# Side-chain variants of a minibinder against a muconolactone isomerase domain protein

The target is a muconolactone isomerase domain-containing protein from Burkholderiaceae, possibly a single domain of it, and the binder is a 72-residue minibinder. All structures and all changes in binding described here are computed, and none has been checked by experiment.

Target sequence: MKRLLPDLTTASVLVASAGVSMAHTAQMPTTPTTKILAIGTFPPGTDMQLVQHFLPSEARETAQLYLEGKIDQWYSLQDRAGVAFILNVTDVSQAHEMLEALPLGKAHLMTFSLLPIGPLKPLSKLLNSPSPQQ

Starting design: MLTEEEREKIRELVAFTEKNINDERAVLEKASEILSIDVLDELFRRAIELNWGYGGLFTTPDILEAAKEMLQ

Computed backbone of the complex, before any changes:
């Protein structure tokens, strides 16, 4: 009993092209991600007495993150209960894990929105920048 | 209640912070080094209440005032 062998299907394969229209050209050049803005809020109905129980340990652990160079700045939100952190961590998944490891994150009391951010181009360069040279 | 040893550490932090009022990293590092976890947690609780609620900016003047209050 013998099998045929044209296993030369070198079909390599390939690959079809992806049909794409990717050439995307009207956008400004991106700047690198150098910080993450993290906005922490409390869902409606959160037990704020329980939040108060965790505040001292939360403050100590965030200060530790600051001393480790992970948190750059922290602020209270002024229009609702919550915080804004400027993080030196630039990977969103790592930032999320770091914040969820804090006491309020572990207790599922605070939730975070994470926005990667980087250097801002000056407005004058955006509006009157000399374009590409001739 | 603070023990006398704990009070001596807080006095050390007060003196250090007055000399380093513009160096937040140095002050936080010193406090974490010399204070027990329980004392550090109380210091931070007071500093937060002096300036802002949770997540407020830790300022070196708030830490200094909180430390002085713990000695009163």
């Amino acid at each position: 009993m013998k099998r045929l062998l044209p296993d030369l299907t070198t079909a390599s394969v390939l690959v079809a092209s992806a049909g794409v229209s990717m050439a995307h050209t009207a956008q400004m050049p991106t700047t690198p991600t150098t910080k993450i803005l993290a906005i922490g809020t409390f869902p409606p109905g959160t037990d704020m007495q329980l939040v108060q129980h965790f505040l001292p340990s939360e403050a100590r652990e965030t200060a530790q993150l600051y001393l480790e160079g992970k948190i750059d700045q922290w602020y209270s939100l002024q229009d609702r209960a919550g915080v804004a952190f400027i993080l030196n961590v630039t990977d969103v998944s790592q930032a999320h894990e770091m914040l969820e490891a804090l006491p309020l994150g572990k207790a599922h009391l605070m939730t975070f929105s994470l926005l990667p951010i980087g250097p801002l181009k000056p407005l004058s360069k955006l509006l009157n920048s000399p374009s590409p040279q001739q | 209640m603070l023990t006398e040893e704990e009070r001596e550490k807080i006095r050390e932090l007060v003196a250090f912070t007055e000399k380093n009022i513009n160096d937040e990293r140095a002050v936080l590092e010193k406090a974490s080094e010399i204070l027990s976890i329980d004392v550090l947690d109380e210091l931070f609780r007071r500093a937060i209440e002096l300036n802002w609620g949770y997540g407020g900016l830790f300022t070196t003047p708030d830490i200094l005032e909180a430390a002085k209050e713990m000695l009163q």

The starting design meets the target with two helices and a loop. On binder helix 2, Arg25 hydrogen-bonds to the backbone of target Tyr66, and Leu28 rests against target Tyr66 and Leu67. On helix 3, Ile37, Leu40, Asp41 and Phe44 gather around target Arg60, with Asp41 forming a salt bridge, while Arg45 lies against target Pro56.

In the binder's loop, Tyr54 contacts target Leu55, Val83, Leu104 and Met110 and hydrogen-bonds to target Glu58. Binder Phe44 and Phe58 both touch target Ala59. All mutations are in the binder, and each step is compared with the baseline, the best design up to that point.

## Step 1: F44Q and G56L

Phe44 on helix 3 lies against target Ala59 and Arg60, while Gly56 in the loop grazes target Trp74 and Ser76. The variant ranks far worse and yields no reliable model of the complex. Replacing an aromatic ring with a polar amide may cost hydrophobic packing, but the effects of the two mutations cannot be separated.

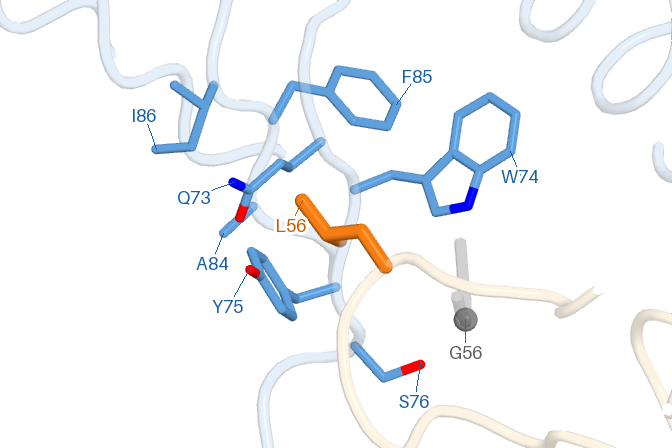
G56L, laid onto the earlier pose, is shown with the old residue in gray, the new one in orange and target residues including Trp74 and Ser76 in blue. Only one of the repeated predictions is pictured each time, with dashes for its possible hydrogen bonds; only those that persist from model to model count as bonds in the text.

## Step 2: E29R and G56H

Glu29 on helix 2 only brushes target Leu67, and Gly56 makes little contact with target Trp74 and Ser76. The pair is predicted to improve binding and becomes the baseline.

Arg29 now rests on target Leu67, and His56 reaches target Glu58 and Val83. Binder Arg25 also gains a salt bridge to target Asp72 and a hydrogen bond to its backbone. Both larger side chains appear to fill unused space, so either could be responsible.

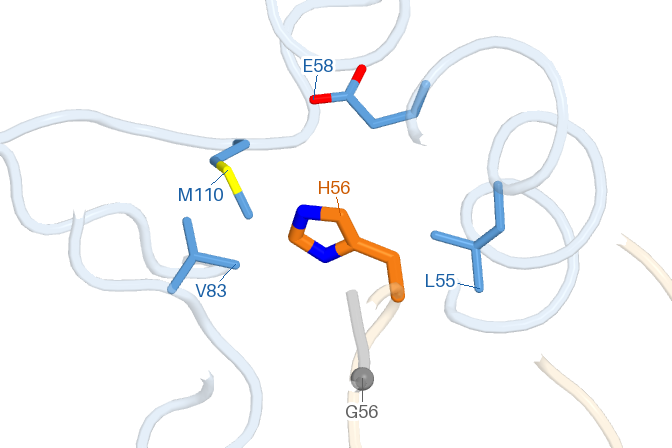
G56H is shown near target Leu55, Glu58, Val83 and Met110, with the old binder laid onto the new pose.

## Step 3: L28K

Leu28 on helix 2 sits among target Tyr66, Leu67 and Trp74. With lysine there, the design is predicted to bind far more weakly and cannot be placed with confidence. The likely cause is the cost of burying a charge in an aromatic and aliphatic patch. Leu28 stays.

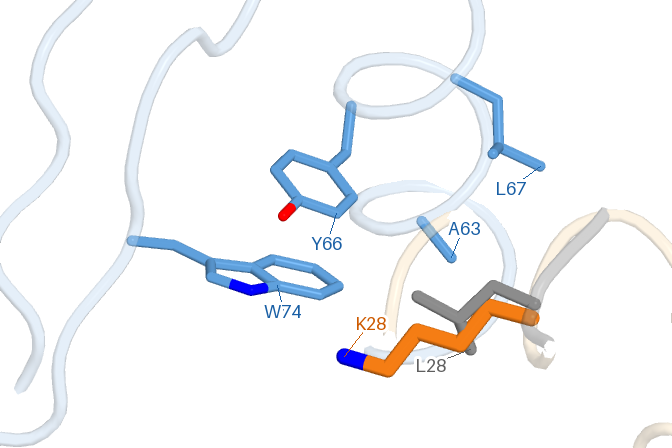
L28K is laid onto the earlier pose beside target Ala63, Tyr66, Leu67 and Trp74.

## Step 4: L28K and D41L

Leu28 contacts target Tyr66, Leu67 and Trp74, and Asp41 on helix 3 pairs with target Arg60. The double mutant ranks far worse, with no dependable pose. Since L28K alone has a similar outcome, this says little about the value of the salt bridge.

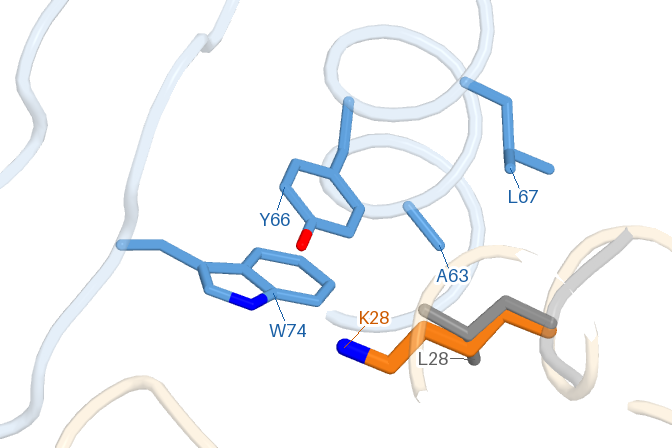
Target Tyr66, Leu67 and Trp74 are drawn around L28K, with the variant laid onto the earlier pose.

## Step 5: E24Y and Y54D

In this baseline, Glu24 on helix 2 lies against target Tyr66 and Trp74 and hydrogen-bonds to both, while Tyr54 in the loop just grazes target Ser76. The variant is predicted to bind worse and is set aside.

Tyr24 touches target Tyr66 but makes neither hydrogen bond, and Asp54 finds no lasting partner. Binder Arg25 loses its links to target Asp72, and Leu28 loses target Trp74, although Phe44 gains target Ala63. A loosened helix 2 is a plausible explanation, though Y54D may contribute.

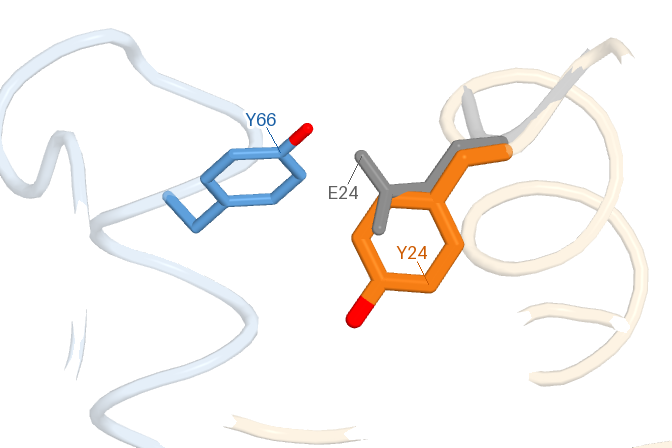
E24Y is shown beside target Tyr66, with the old binder laid onto the new pose.

## Step 6: H56F

His56 in the loop contacts target Glu58 and Val83. The phenylalanine variant is predicted to bind more tightly and is carried forward.

Phe56 keeps both contacts and adds target Leu55, which suggests that a nonpolar ring suits this largely hydrophobic surface better than imidazole does. Elsewhere, binder Arg25 gains contact with target Leu67 and gives up its salt bridge to target Asp72.

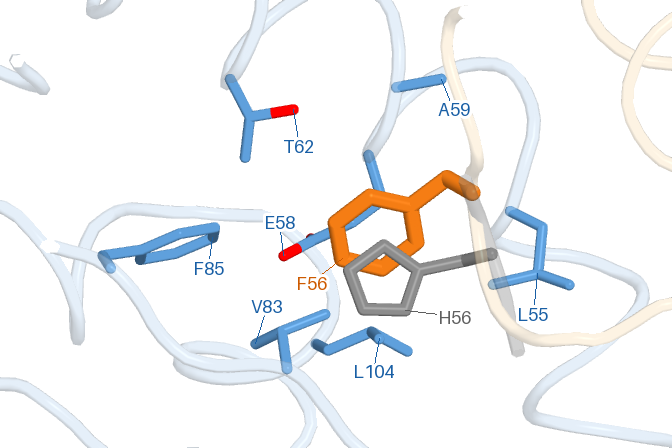
H56F is shown among target residues including Leu55, Glu58 and Val83.

## Step 7: D41Q and F44V

On helix 3, Asp41 touches target Pro56 and pairs with target Arg60, while Phe44 covers target Ala59 and Arg60. Together the mutations are predicted to impair binding severely, and no reliable pose emerges. Removing the charge and shrinking the hydrophobic side chain could each weaken the hold around target Arg60.

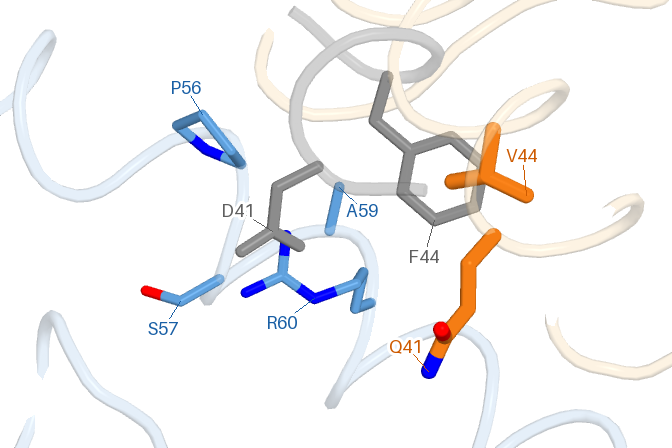
F44V and D41Q are shown with target Pro56, Ser57, Ala59 and Arg60.

## Step 8: L57P and F58L

In the loop, Leu57 brushes target Ser76 and Phe58 rests on target Ala59. This variant ranks far worse.

Pro57 meets target Trp74, while Leu58 hardly reaches target Ala59. Binder Arg25 trades its contact with target Leu67 for a hydrogen bond to the backbone of target Tyr66, and the backbone of binder Phe56 bonds to target Ser76. These mixed changes do not readily explain so large a drop. Proline may strain the loop, or the lost ring may have supported it.

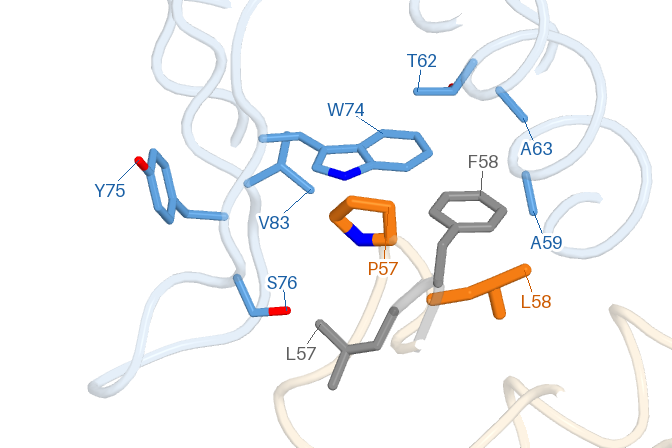
L57P and F58L are shown near target residues including Ala59, Trp74 and Ser76.

## Step 9: R25L and D41S

Arg25 lies along target Tyr66 and Leu67 and hydrogen-bonds to the backbone of target Asp72. Asp41 touches target Pro56 and pairs with target Arg60. The design is predicted to bind far worse, and its placement is uncertain. Each helix loses a side chain that made a polar link, and either loss could matter.

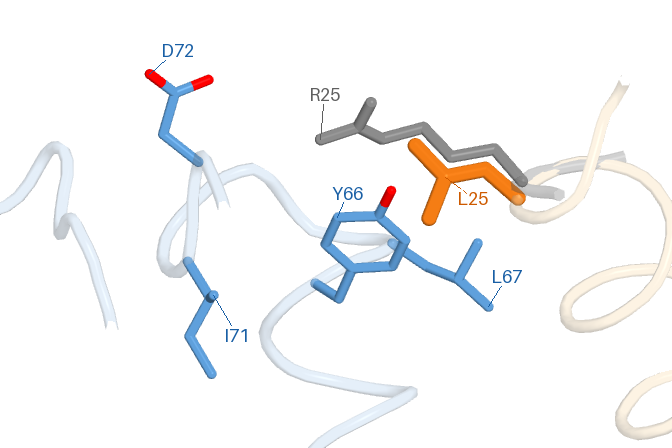
R25L is laid onto the earlier pose near target Tyr66, Leu67, Ile71 and Asp72.

## Step 10: W52G

Trp52 sits in the loop and has no persistent contact with the target. The glycine variant ranks better and becomes the baseline.

Gly52 makes no lasting contact either, but binder Tyr54 now settles against target Asp79, Arg80 and Ala81. The effect seems indirect: less bulk or greater backbone freedom may let the binder's loop fit against this target loop.

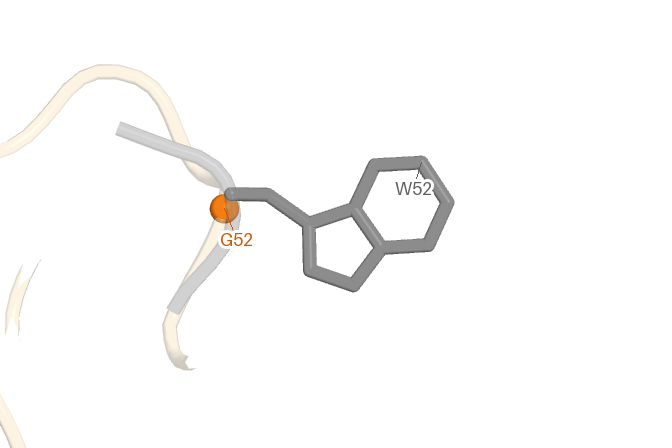
W52G is shown with no target residue near enough to be drawn.

## Step 11: L40Y and F56L

Leu40 on helix 3 leans on target Arg60, and Phe56 now contacts target Leu55, Val83 and Met110. The variant is predicted to bind much more weakly.

Tyr40 still meets target Arg60, and Leu56 touches target Leu55, Glu58, Val83 and Leu104, so the contacts leave the drop unexplained. Tyrosine may be too bulky at position 40, or leucine may fill the space at position 56 less well than a ring.

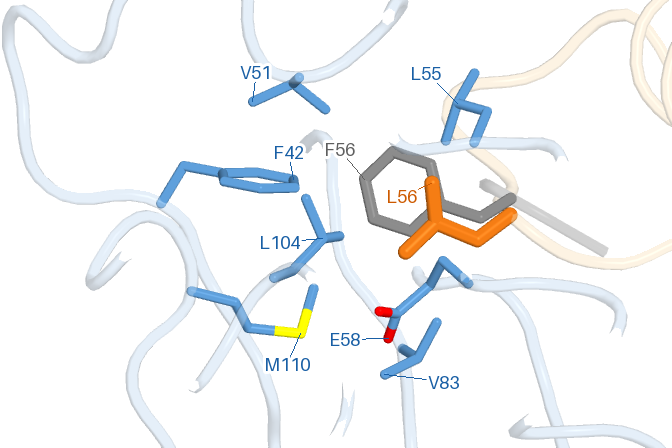
F56L is shown among target residues including Leu55, Val83, Leu104 and Met110.

## Step 12: F44E

Phe44 covers target Ala59 and Arg60. Glutamate here is predicted to impair binding greatly, leaving no trustworthy pose. Although an acid might seem a natural partner for arginine, the position probably needs a nonpolar surface against the alanine and the arginine's aliphatic stem.

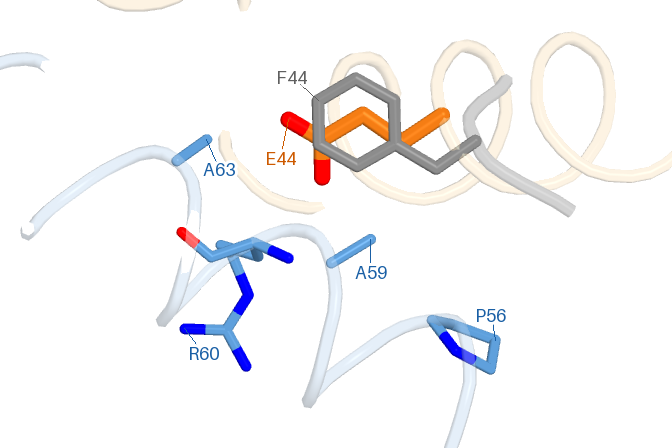
F44E is shown with target Pro56, Ala59, Arg60 and Ala63.

## Step 13: L28K

In the baseline carrying Phe56 and Gly52, Leu28 still sits among target Tyr66, Leu67 and Trp74. The lysine variant again ranks far worse and cannot be placed reliably. The remodelled loop apparently does not compensate for a charge in this patch.

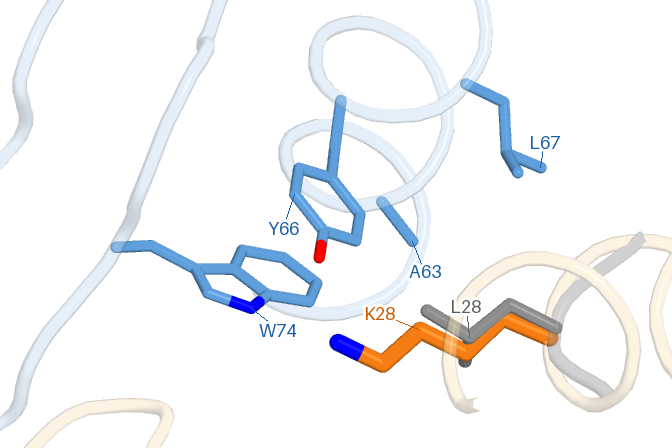
L28K appears on the earlier design's pose next to target Ala63, Tyr66, Leu67 and Trp74.

## Step 14: E24W and R25F

Glu24 hydrogen-bonds to target Tyr66 and Trp74, while Arg25 contacts target Tyr66 and Leu67 and bonds to the backbone of target Asp72. With both replaced, the design is predicted to bind far worse and has no dependable pose. The rings probably cannot reproduce those hydrogen bonds, and they may also crowd the interface.

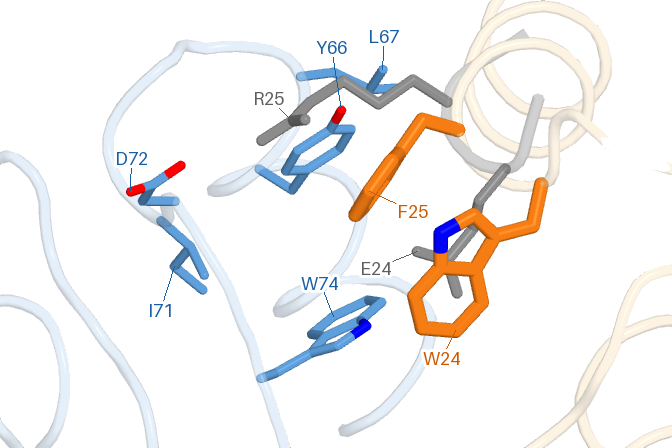
R25F and E24W are shown with target Tyr66, Leu67, Ile71, Asp72 and Trp74.

## Step 15: R29M

Arg29 on helix 2 rests on target Leu67. Methionine ranks worse, so arginine stays.

Met29 keeps that contact, but binder Arg25 loses its hydrogen bond to the backbone of target Asp72. Arginine at position 29 therefore seems to offer more than packing, perhaps helping to position this part of the helix.

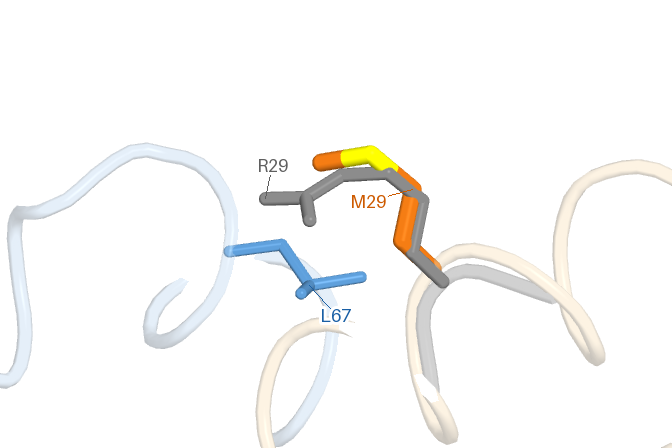
R29M is shown beside target Leu67.

## Step 16: F44T and G55A

Phe44 lies against target Ala59 and Arg60, and Gly55 in the loop skims target Ser76 and Gly82. The variant is predicted to bind far more weakly.

Thr44 scarcely reaches target Ala59, Ala55 only grazes target Ser76, and binder Tyr54 loses target Asp79 and Arg80. Threonine is probably too small to replace the ring, and the added methyl at position 55 may disturb the loop.

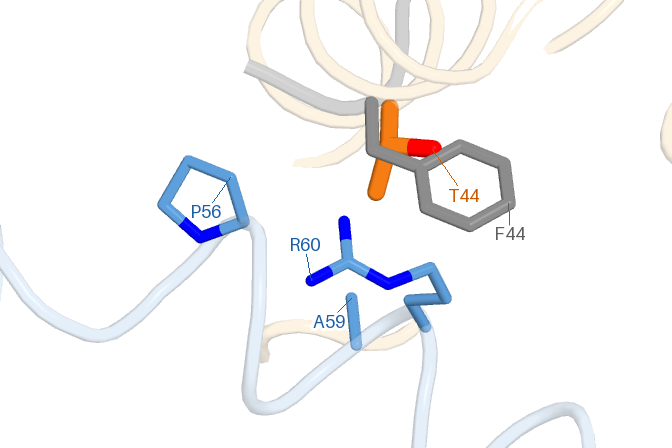
F44T is shown with target Pro56, Ala59 and Arg60.

## Step 17: R29I and L40W

Arg29 contacts target Leu67, and Leu40 contacts target Arg60. The pair ranks far worse.

Ile29 stays on target Leu67, while Trp40 spreads over target Ala59, Arg60 and Ala63 and hydrogen-bonds to the backbone of target Pro56. The binder shifts, however, and its Glu24 loses the hydrogen bonds to target Tyr66 and Trp74. The large indole may gain local contacts at the expense of helix 2, although R29I could share responsibility.

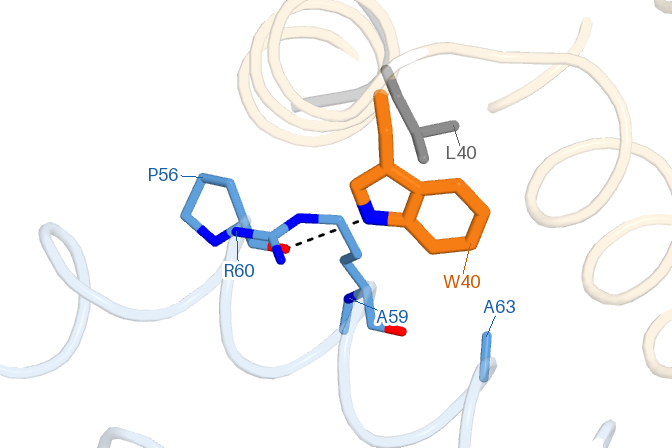
L40W is shown with target Pro56, Ala59, Arg60 and Ala63.

## Step 18: D41E and L57S

Asp41 touches target Pro56 and forms the salt bridge to target Arg60, while Leu57 now rests on target Trp74. The variant is predicted to bind better, and both mutations are kept.

Glu41 retains the salt bridge and lies along target Pro56, Ser57 and Arg60, whereas binder Ser57 only brushes target Ser76. The longer acid plausibly adds packing while preserving the charge pair, but neither mutation is tested alone.

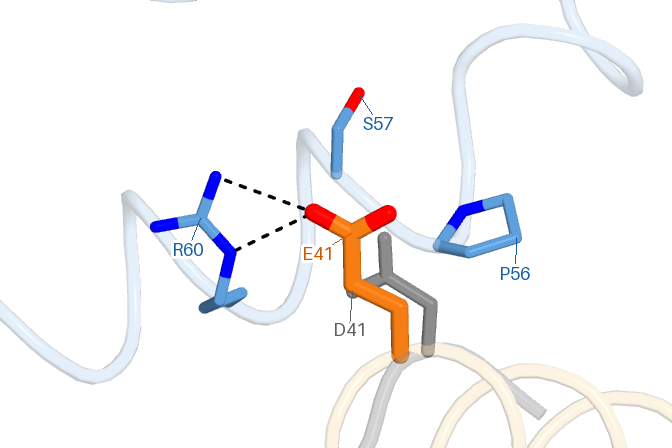
D41E is shown with target Pro56, Ser57 and Arg60.

## The best design

The design from step 18 is the best of the series. It carries E29R, D41E, W52G, G56F and L57S, ranks far better than the start and has a confidently predicted interface.

Final sequence: MLTEEEREKIRELVAFTEKNINDERAVLRKASEILSIDVLEELFRRAIELNGGYGFSFTTPDILEAAKEMLQ

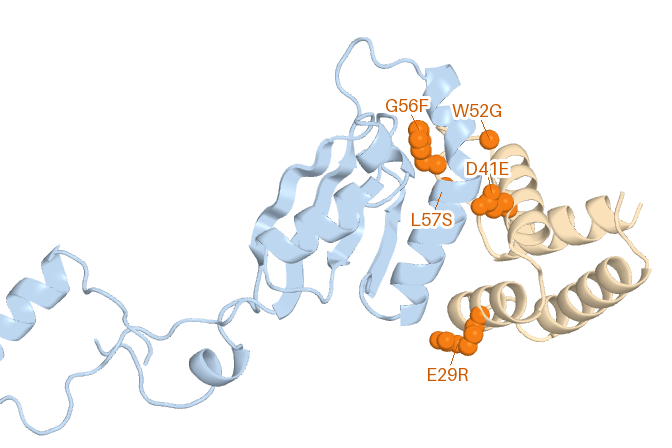
The whole final complex is shown with the target in pale blue, the binder in pale orange and the side chains that differ from the start as orange spheres.

## What this target wants from a binder

The predictions favor a hydrophobic anchor on each contacting helix: Leu28 against target Tyr66, Leu67 and Trp74, and Phe44 against target Ala59, Arg60 and Ala63. Lysine at 28 or glutamate at 44 is enough by itself to make a design rank far worse.

Polar side chains flank these anchors. On helix 2, the favored design has Glu24 hydrogen-bonding to target Tyr66 and Trp74, Arg25 bonding to the target backbone at Tyr66 and Asp72, and Arg29, which outranks methionine, against target Leu67. On helix 3, it surrounds target Arg60 with Ile37, Leu40 and an acid at position 41.

In the loop, the predictions favor phenylalanine at 56, facing target Phe42, Val51, Leu55, Ala81 and Val83, with binder Phe58 retained on target Ala59. They also favor glycine at 52, which appears to help binder Tyr54 reach target Asp79, Arg80 and Ala81.

The clearest thing to avoid is a charge at either anchor. The predictions also disfavor small side chains at 44, bulky aromatics at 40, neutral residues at 41 and hydrophobic replacements at 24 and 25, though that evidence comes only from paired mutations.